Nanobody edits against the bacterial UPF0235 protein ENJ84_07720

Target sequence: MEKHYEWIGNDLVLKIRTVPRASRDHVGQLVGDRIKIHITAPPVEGKANKYLRKFLSKQFKVAPSNITLLSGETHRDKRLKIPAPQKIPEPFFIQKHH

Starting nanobody, numbered sequentially like the target: QVQLQESGGGLVQAGGSLRLSCAASGTIFSRNPTGWYRQAPGKERELVAGILGPDSTNYADSVKGRFTISRDNAKNTVYLQMNSLKPEDTAVYYCAVYPPGPGDDGEGKFYWGQGTQVTVSS

Predicted complex (target, then binder):
Amino acid sequence: MEKHYEWIGNDLVLKIRTVPRASRDHVGQLVGDRIKIHITAPPVEGKANKYLRKFLSKQFKVAPSNITLLSGETHRDKRLKIPAPQKIPEPFFIQKHH
Amino acid sequence: QVQLQESGGGLVQAGGSLRLSCAASGTIFSRNPTGWYRQAPGKERELVAGILGPDSTNYADSVKGRFTISRDNAKNTVYLQMNSLKPEDTAVYYCAVYPPGPGDDGEGKFYWGQGTQVTVSS
């Protein structure tokens, strides 16, 4: 069964679906093997990725420049690597790494 | 409006079993991520087991093979079967659910039950 996340060492790999034009940035529902991330960004290439990095940076307590977009640069469905996150927010339903 | 009611906690000897239940009103478990968390004294609350989707569950490493999360959609109830209990499993156990807010872009809210105490004696 595929999950919306995977640990590779201490790095968290997330599979997400971006939903732009939200009224507030927030964690959405799980859809298949992806978690929806609602962002306030307009649906313009590059802006969504910047807003997404900022949001995930705050959620997982890592610098936005350390979050790597692994795939989906121009697609709503993206994979990102979040190195050694200092926080795992409950709405993500992610088991802590050990 | 969302209410979660846990039951089934108690005192049990090490090696024993308990089954926790969580009944919901104001939301539907079958459509929302749900799970069991626990918090032991002096420790952070941790996710023990989750139902992420129809065929997707996850478990903390410390409980894999011993605990089973399940859901009865007809009764809108989530269960945690706890076998081979250890003193380290002593904690308050909370069920939780994350339903969406109004509309497709509505911000969800994380709801907790009141908790049920599980005490495992050696």

All structures and effects described here came from computer models, and none was tested experimentally.

The first variant was D105R, in CDR3, where the backbone of Asp105 hydrogen-bonded to the target's His26. In its presence, predicted binding appeared diminished, and the starting design remained the reference. No reliable pose emerged. Nearby target arginines may have repelled the new positive charge.

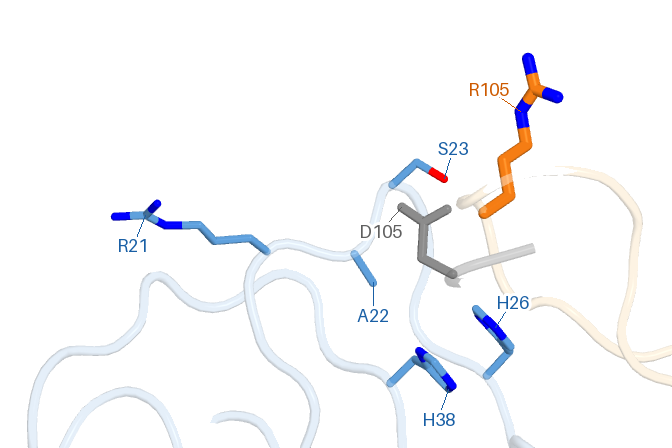
D105R overlaid on the earlier pose near target Arg21, His26 and His38, with the old side chain gray, the new one orange and target residues blue. The close-ups each come from a single predicted structure, whose polar contacts are dashed; the description keeps to bonds found in a majority of the models.

F110Y added a hydroxyl to a CDR3 ring that rested against the target's Glu90, Pro91 and Phe93. Following this edit, the target was predicted to be bound far worse than by the reference. The model found no convincing placement, perhaps because this largely nonpolar patch accommodated a polar tip poorly.

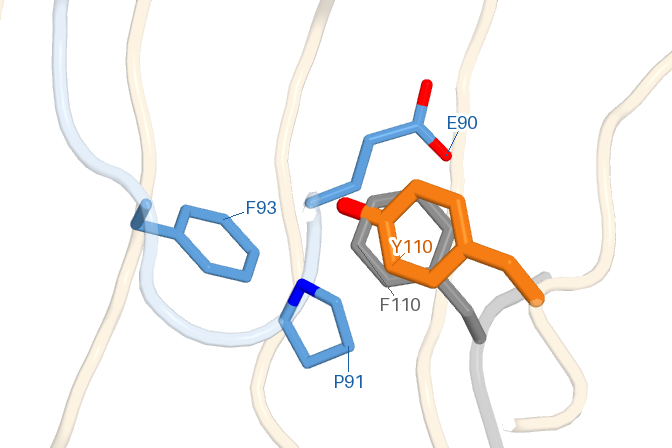
F110Y with target Glu90, Pro91 and Phe93.

F110K replaced the same ring with a flexible, charged chain. Here, modelled binding suffered badly, again without a dependable pose. Both results suggested that the target's Pro91 and Phe93 favored a wholly hydrophobic partner, even with acidic Glu90 close by.

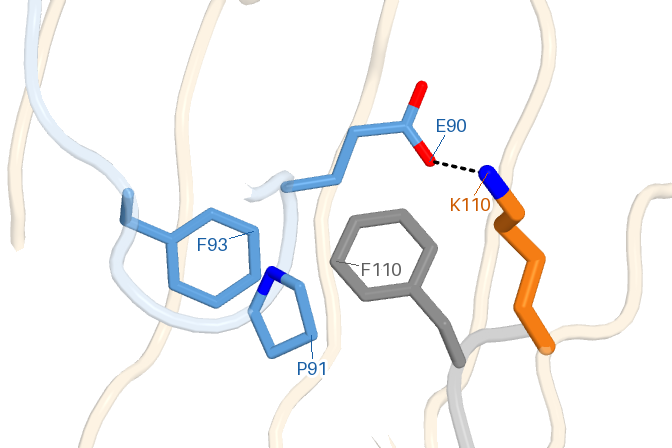
F110K beside target Glu90, Pro91 and Phe93.

Y59S shrank a CDR2 residue that only grazed the target's Gln95. Against the reference, it was predicted to bind worse. Ser59 still grazed Gln95, but the binder's Asn58 lost its hydrogen bond to the target's Phe93 backbone and its packing on Gln95, while binder Asp55 left target Met1. The tyrosine may have helped by bracing its neighbors.

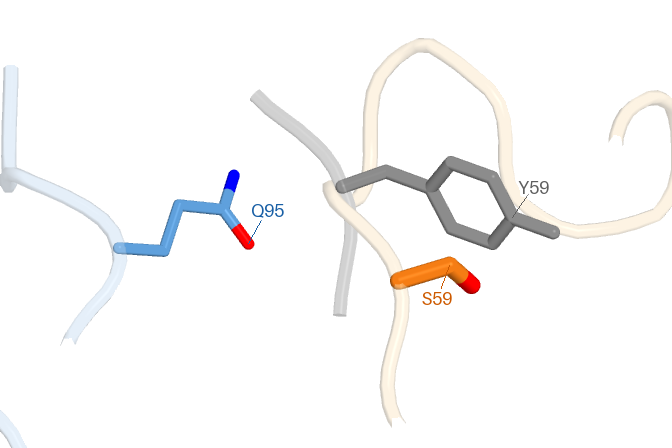
Y59S next to target Gln95.

S56L enlarged a CDR2 residue lying against the target's Met1. With it in place, the target was engaged better in the model, and this variant became the reference. Leu56 reached target Met1, Glu2 and Lys3, and binder Asn58 also picked up Lys3, although Asp55 lost Met1. Leucine probably covered more of the nonpolar stems of these side chains than serine could.

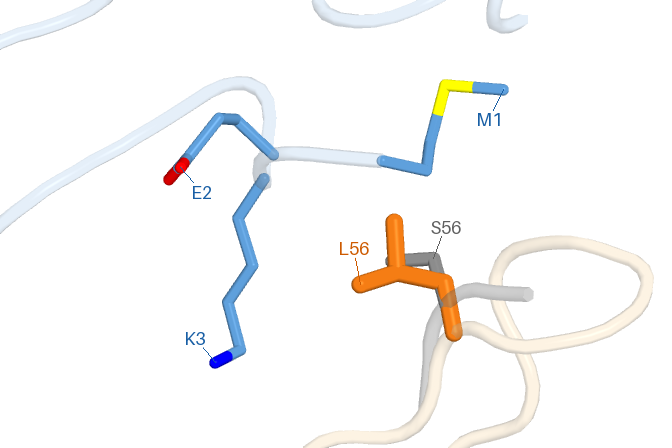
S56L with target Met1, Glu2 and Lys3.

L56K+Y98W changed that leucine along with CDR3 Tyr98, which hydrogen-bonded to the target's Val27 backbone and packed against Val27, Pro91 and Phe93. With both present, predicted binding appeared greatly diminished. The pose was uncertain. Tryptophan is bulkier and lacks the hydroxyl, while lysine brought positive charge near target Lys3, so either could have been responsible.

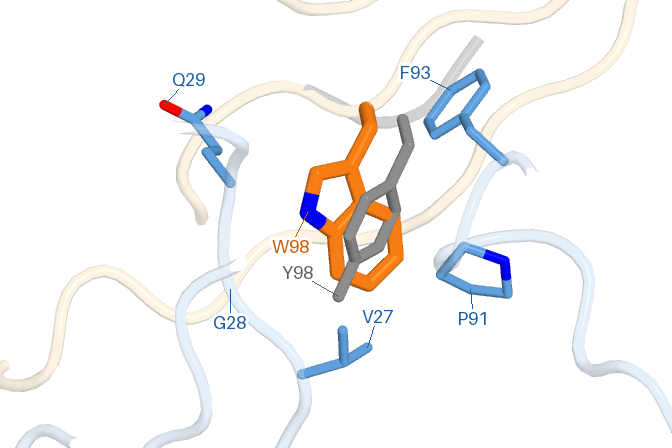
Y98W among target Val27, Gly28, Gln29, Pro91 and Phe93.

P33R altered CDR1, where Pro33 sat against the target's Leu30 and Phe93. After this edit, the target was predicted to be bound better than by the reference, which the variant then replaced. Arg33 kept both contacts and hydrogen-bonded to the backbones of target Gly28 and Pro91. Its long stem and polar tip apparently suited a greasy spot bordered by backbone carbonyls, enough to offset contacts lost by binder Tyr37, Leu52 and Tyr98.

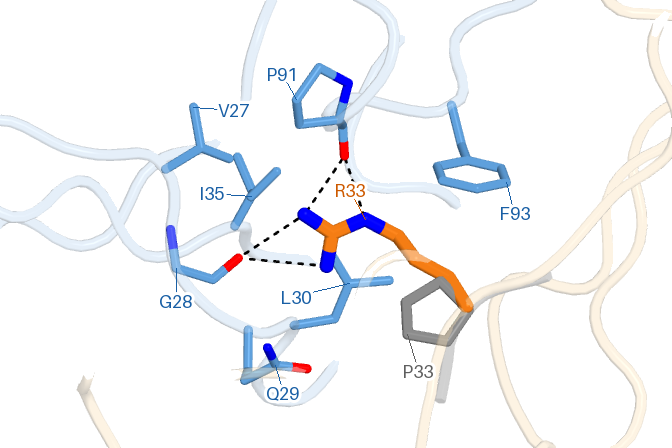
P33R with target Gly28, Leu30, Pro91 and Phe93.

L52F put a ring in CDR2 where Leu52 touched the target's Lys3, His4 and Phe93. Computed binding suffered heavily. Phe52 added target Tyr5, and some other contacts formed, but binder Asn58 lost its hydrogen bonds to Tyr5 and the Phe93 backbone, and binder Ala60 lost its bond to target Gln95. The ring likely crowded out this polar network.

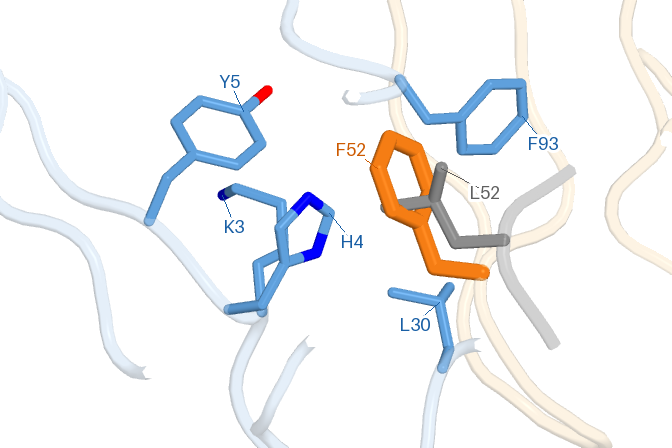
L52F near target Lys3, His4, Tyr5 and Phe93.

R33L replaced the arginine bridging the target's Gly28 and Pro91 backbones. Compared with the reference, the prediction was far worse. Leu33 still lay against target Leu30 and Phe93 but made neither hydrogen bond, and binder Leu52 lost target Lys3. A bulky nonpolar group may have covered those carbonyls without satisfying them.

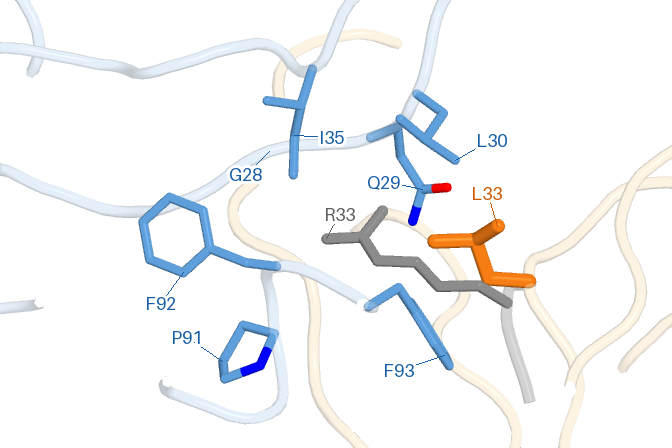
R33L with target Gly28, Leu30, Pro91 and Phe93.

R33P+E107P swapped out the same arginine and also CDR3 Glu107, which formed a salt bridge with the target's Arg24 and touched His26. With the pair in place, the target was predicted to be engaged worse than by the reference. Both prolines packed against the target, and the contacts lost on introducing Arg33 returned, but its hydrogen bonds and the salt bridge were gone. Either loss could have mattered.

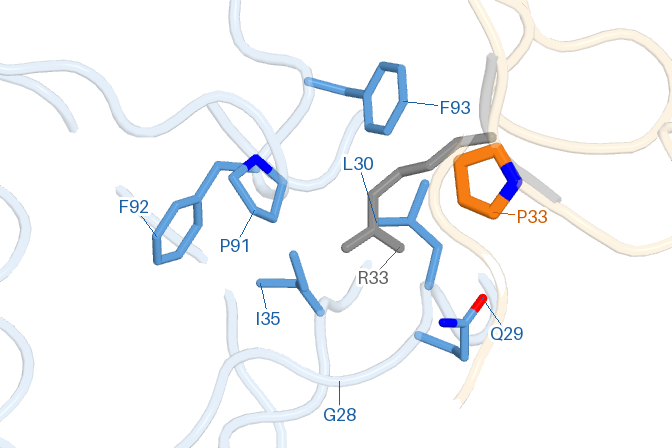
R33P beside target Gly28, Leu30, Pro91 and Phe93.

R33E+L56Y reversed the charge beside the target's Gly28 and Pro91 and enlarged Leu56, then touching target Met1 and Lys3. In their presence, modelled binding appeared sharply diminished. No trustworthy pose resulted. Glutamate cannot donate hydrogen bonds to carbonyls, a plausible cause, though the tyrosine's share was unknown.

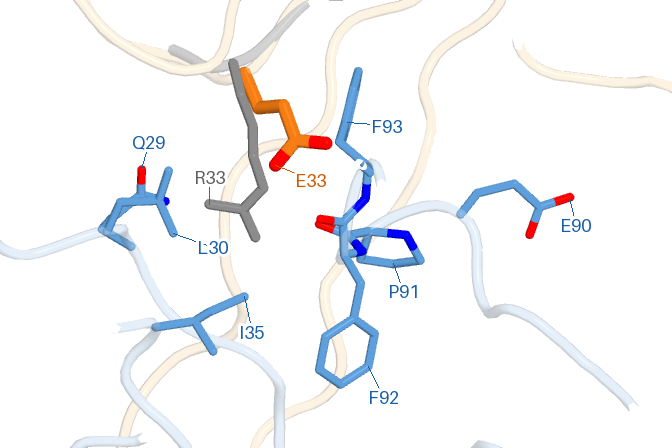
R33E overlaid on the earlier pose near target Leu30, Glu90, Pro91 and Phe93.

R31A+R33S removed two CDR1 arginines: Arg31, which brushed the target's Gln29, and Arg33, with its backbone bonds and packing on target Leu30 and Phe93. Following these edits, the target was predicted to be bound about as well as by the reference, which was retained. Ala31 made no lasting contact and Ser33 kept only Phe93, but binder Tyr98 gained Phe93 packing and a backbone hydrogen bond to Gln29. Small, polar serine may have left room for this compensation, although R31A could have contributed. Arginine was evidently not indispensable.

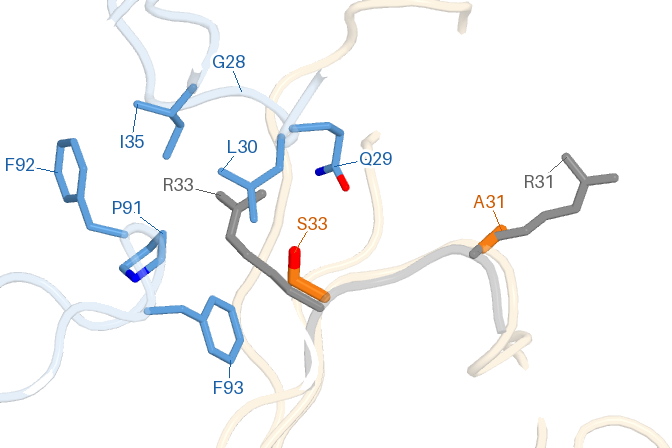
R31A+R33S near target Gln29, Leu30, Pro91 and Phe93.

Y59K+D104E changed two peripheral residues, Tyr59 skimming the target's Gln95 and CDR3 Asp104 skimming its Gln29. Predicted binding suffered. Lys59 remained marginal, and Glu104 only brushed target Lys36. Binder Tyr37 gained a hydrogen bond to the target's Glu90 backbone, but binder Ala60 lost its bond to Gln95 and Leu52 lost target Lys3. This fitted a bracing role for Tyr59 without isolating it.

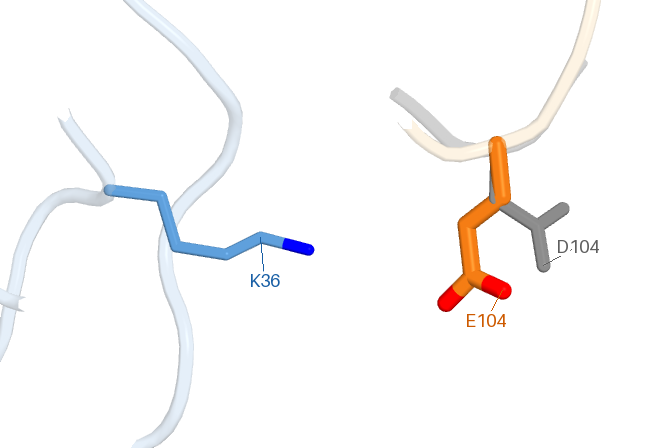
D104E next to target Lys36.

D55R+P100L combined an edit at CDR2 Asp55, which had no stable target contact, with one at CDR3 Pro100, which rested on the target's Gln29. Set against the reference, it was predicted to bind better and was carried forward. Arg55 stayed clear of the target, while Leu100 covered Gly28 and Gln29. Binder Arg31 and Asn32 gained hydrogen bonds to Gln29, and Asp104 gained one to target His26, although the Glu107 salt bridge and Leu52's contact with target Lys3 disappeared. Leucine may have seated the loops more closely, but neither edit was tried alone.

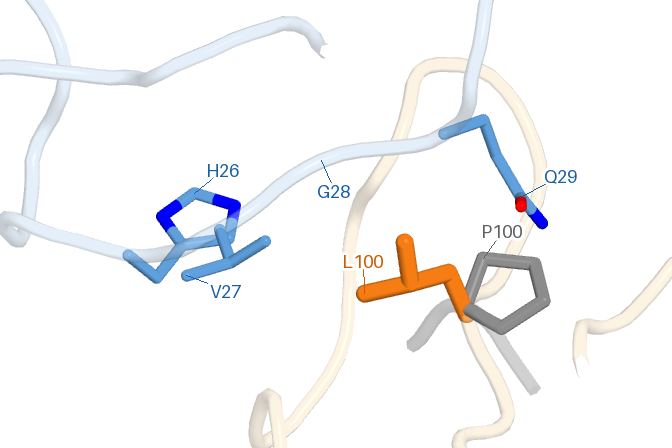
P100L along target His26, Val27, Gly28 and Gln29.

R33P was then tried alone, again removing the link to the target's Gly28 and Pro91 backbones. With proline restored, the model engaged the target far worse than with the reference. Pro33 touched target Gln29 and Phe93. Despite new contacts from binder Tyr98 and Asp104, Asn32 lost its bond to Gln29 and Leu56 left target Glu2 and Lys3. Arg33 may thus have helped position CDR1 and CDR2 together.

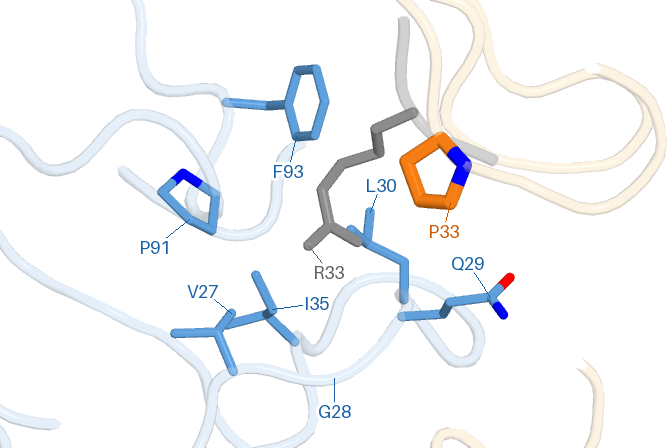
R33P with target Gly28, Gln29, Leu30, Pro91 and Phe93.

A96G+Y98K changed Ala96, at the fringe of the target's Phe93, and Tyr98, which bonded to the target's Val27 backbone and leaned on Val27 and Pro91. In their presence, predicted binding appeared much weaker. The complex had no well-defined pose. Losing the ring and hydroxyl probably hurt, though glycine could also have loosened the base of CDR3.

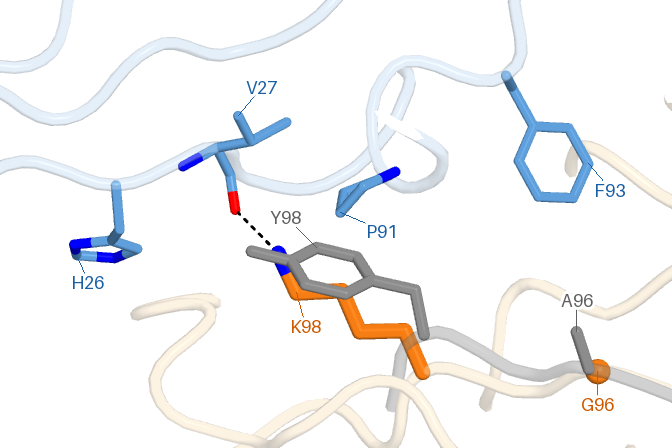
A96G+Y98K near target His26, Val27, Pro91 and Phe93.

G50R put a long side chain at the start of CDR2, where Gly50 just reached the target's Phe93 and Gln95. After this edit, the target was expected to be bound far worse than by the reference. No credible pose was found. The target probably passed too close to leave room for arginine.

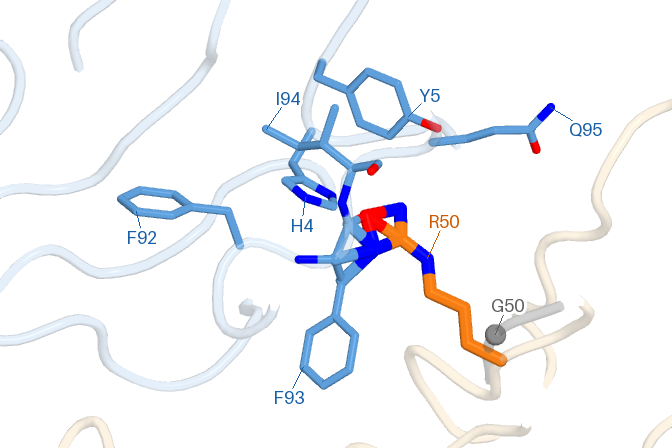
G50R among target Tyr5, Phe93, Ile94 and Gln95.

R33I placed a branched hydrophobic residue where Arg33 met the target's Gly28, Leu30, Pro91 and Phe93. Modelled binding suffered severely, and the placement was unreliable. As with leucine, nonpolar bulk seemed a poor match for the backbone carbonyls there.

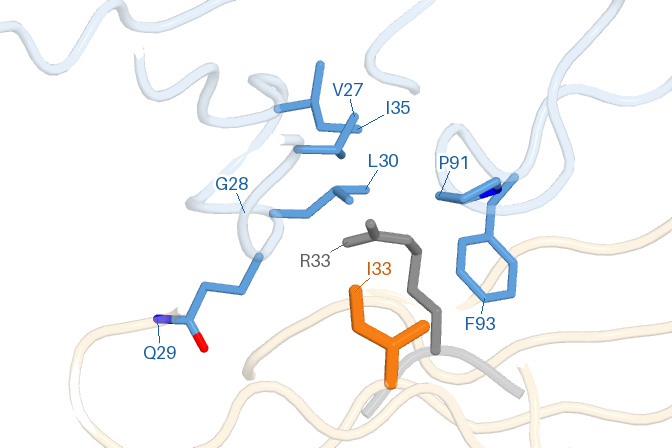
R33I with target Gly28, Leu30, Pro91 and Phe93.

A96M lengthened the alanine at the edge of the target's Phe93. Relative to the reference, predicted binding was far worse. Met96 packed against target Glu90 and Phe93, but binder Arg31 and Asn32 lost their bonds to target Gln29, and Arg33 lost target Leu30. The added bulk probably pushed CDR1 out of position.

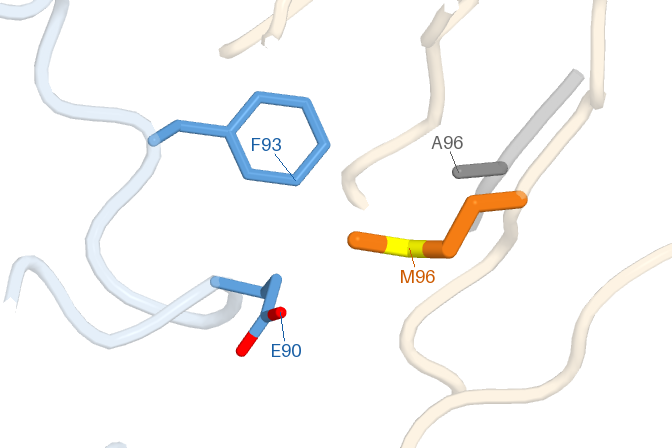
A96M beside target Glu90 and Phe93.

The best design overall carried P33R+D55R+S56L+P100L. It had a confidently modelled interface and was predicted to bind far better than the starting nanobody.

Final sequence: QVQLQESGGGLVQAGGSLRLSCAASGTIFSRNRTGWYRQAPGKERELVAGILGPRLTNYADSVKGRFTISRDNAKNTVYLQMNSLKPEDTAVYYCAVYPLGPGDDGEGKFYWGQGTQVTVSS

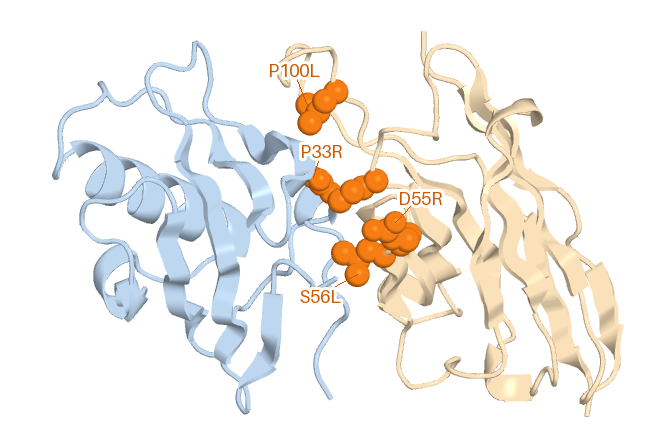
The whole final complex, with the target pale blue, the binder pale orange and side chains differing from the start as orange spheres.

The predictions favored a close fit around the target's Pro91 and Phe93, with binder Phe110 as a nonpolar ring and Tyr98 packing nearby while bonding to the target's Val27 backbone. At binder position 33 they favored arginine, which combined packing with backbone hydrogen bonds, although serine was tolerated alongside R31A. Leucine suited position 56, against the target's N-terminus, and position 100, over target Gly28 and Gln29, the latter shown only together with D55R.

Polar contacts completed the modelled interface. Binder Arg31 and Asn32 held target Gln29, Asn58 and Ala60 bonded to the region around target Tyr5 and Gln95, and acidic Glu44 and Asp104 paired with target Lys96 and Lys36, respectively.

The predictions argued against added bulk at binder positions 50, 52 and 96, proline or bulky hydrophobic residues at 33, polar groups at 110, positive charge at 105, and replacing Tyr59. They favored extra packing mainly where the surrounding hydrogen bonds survived it.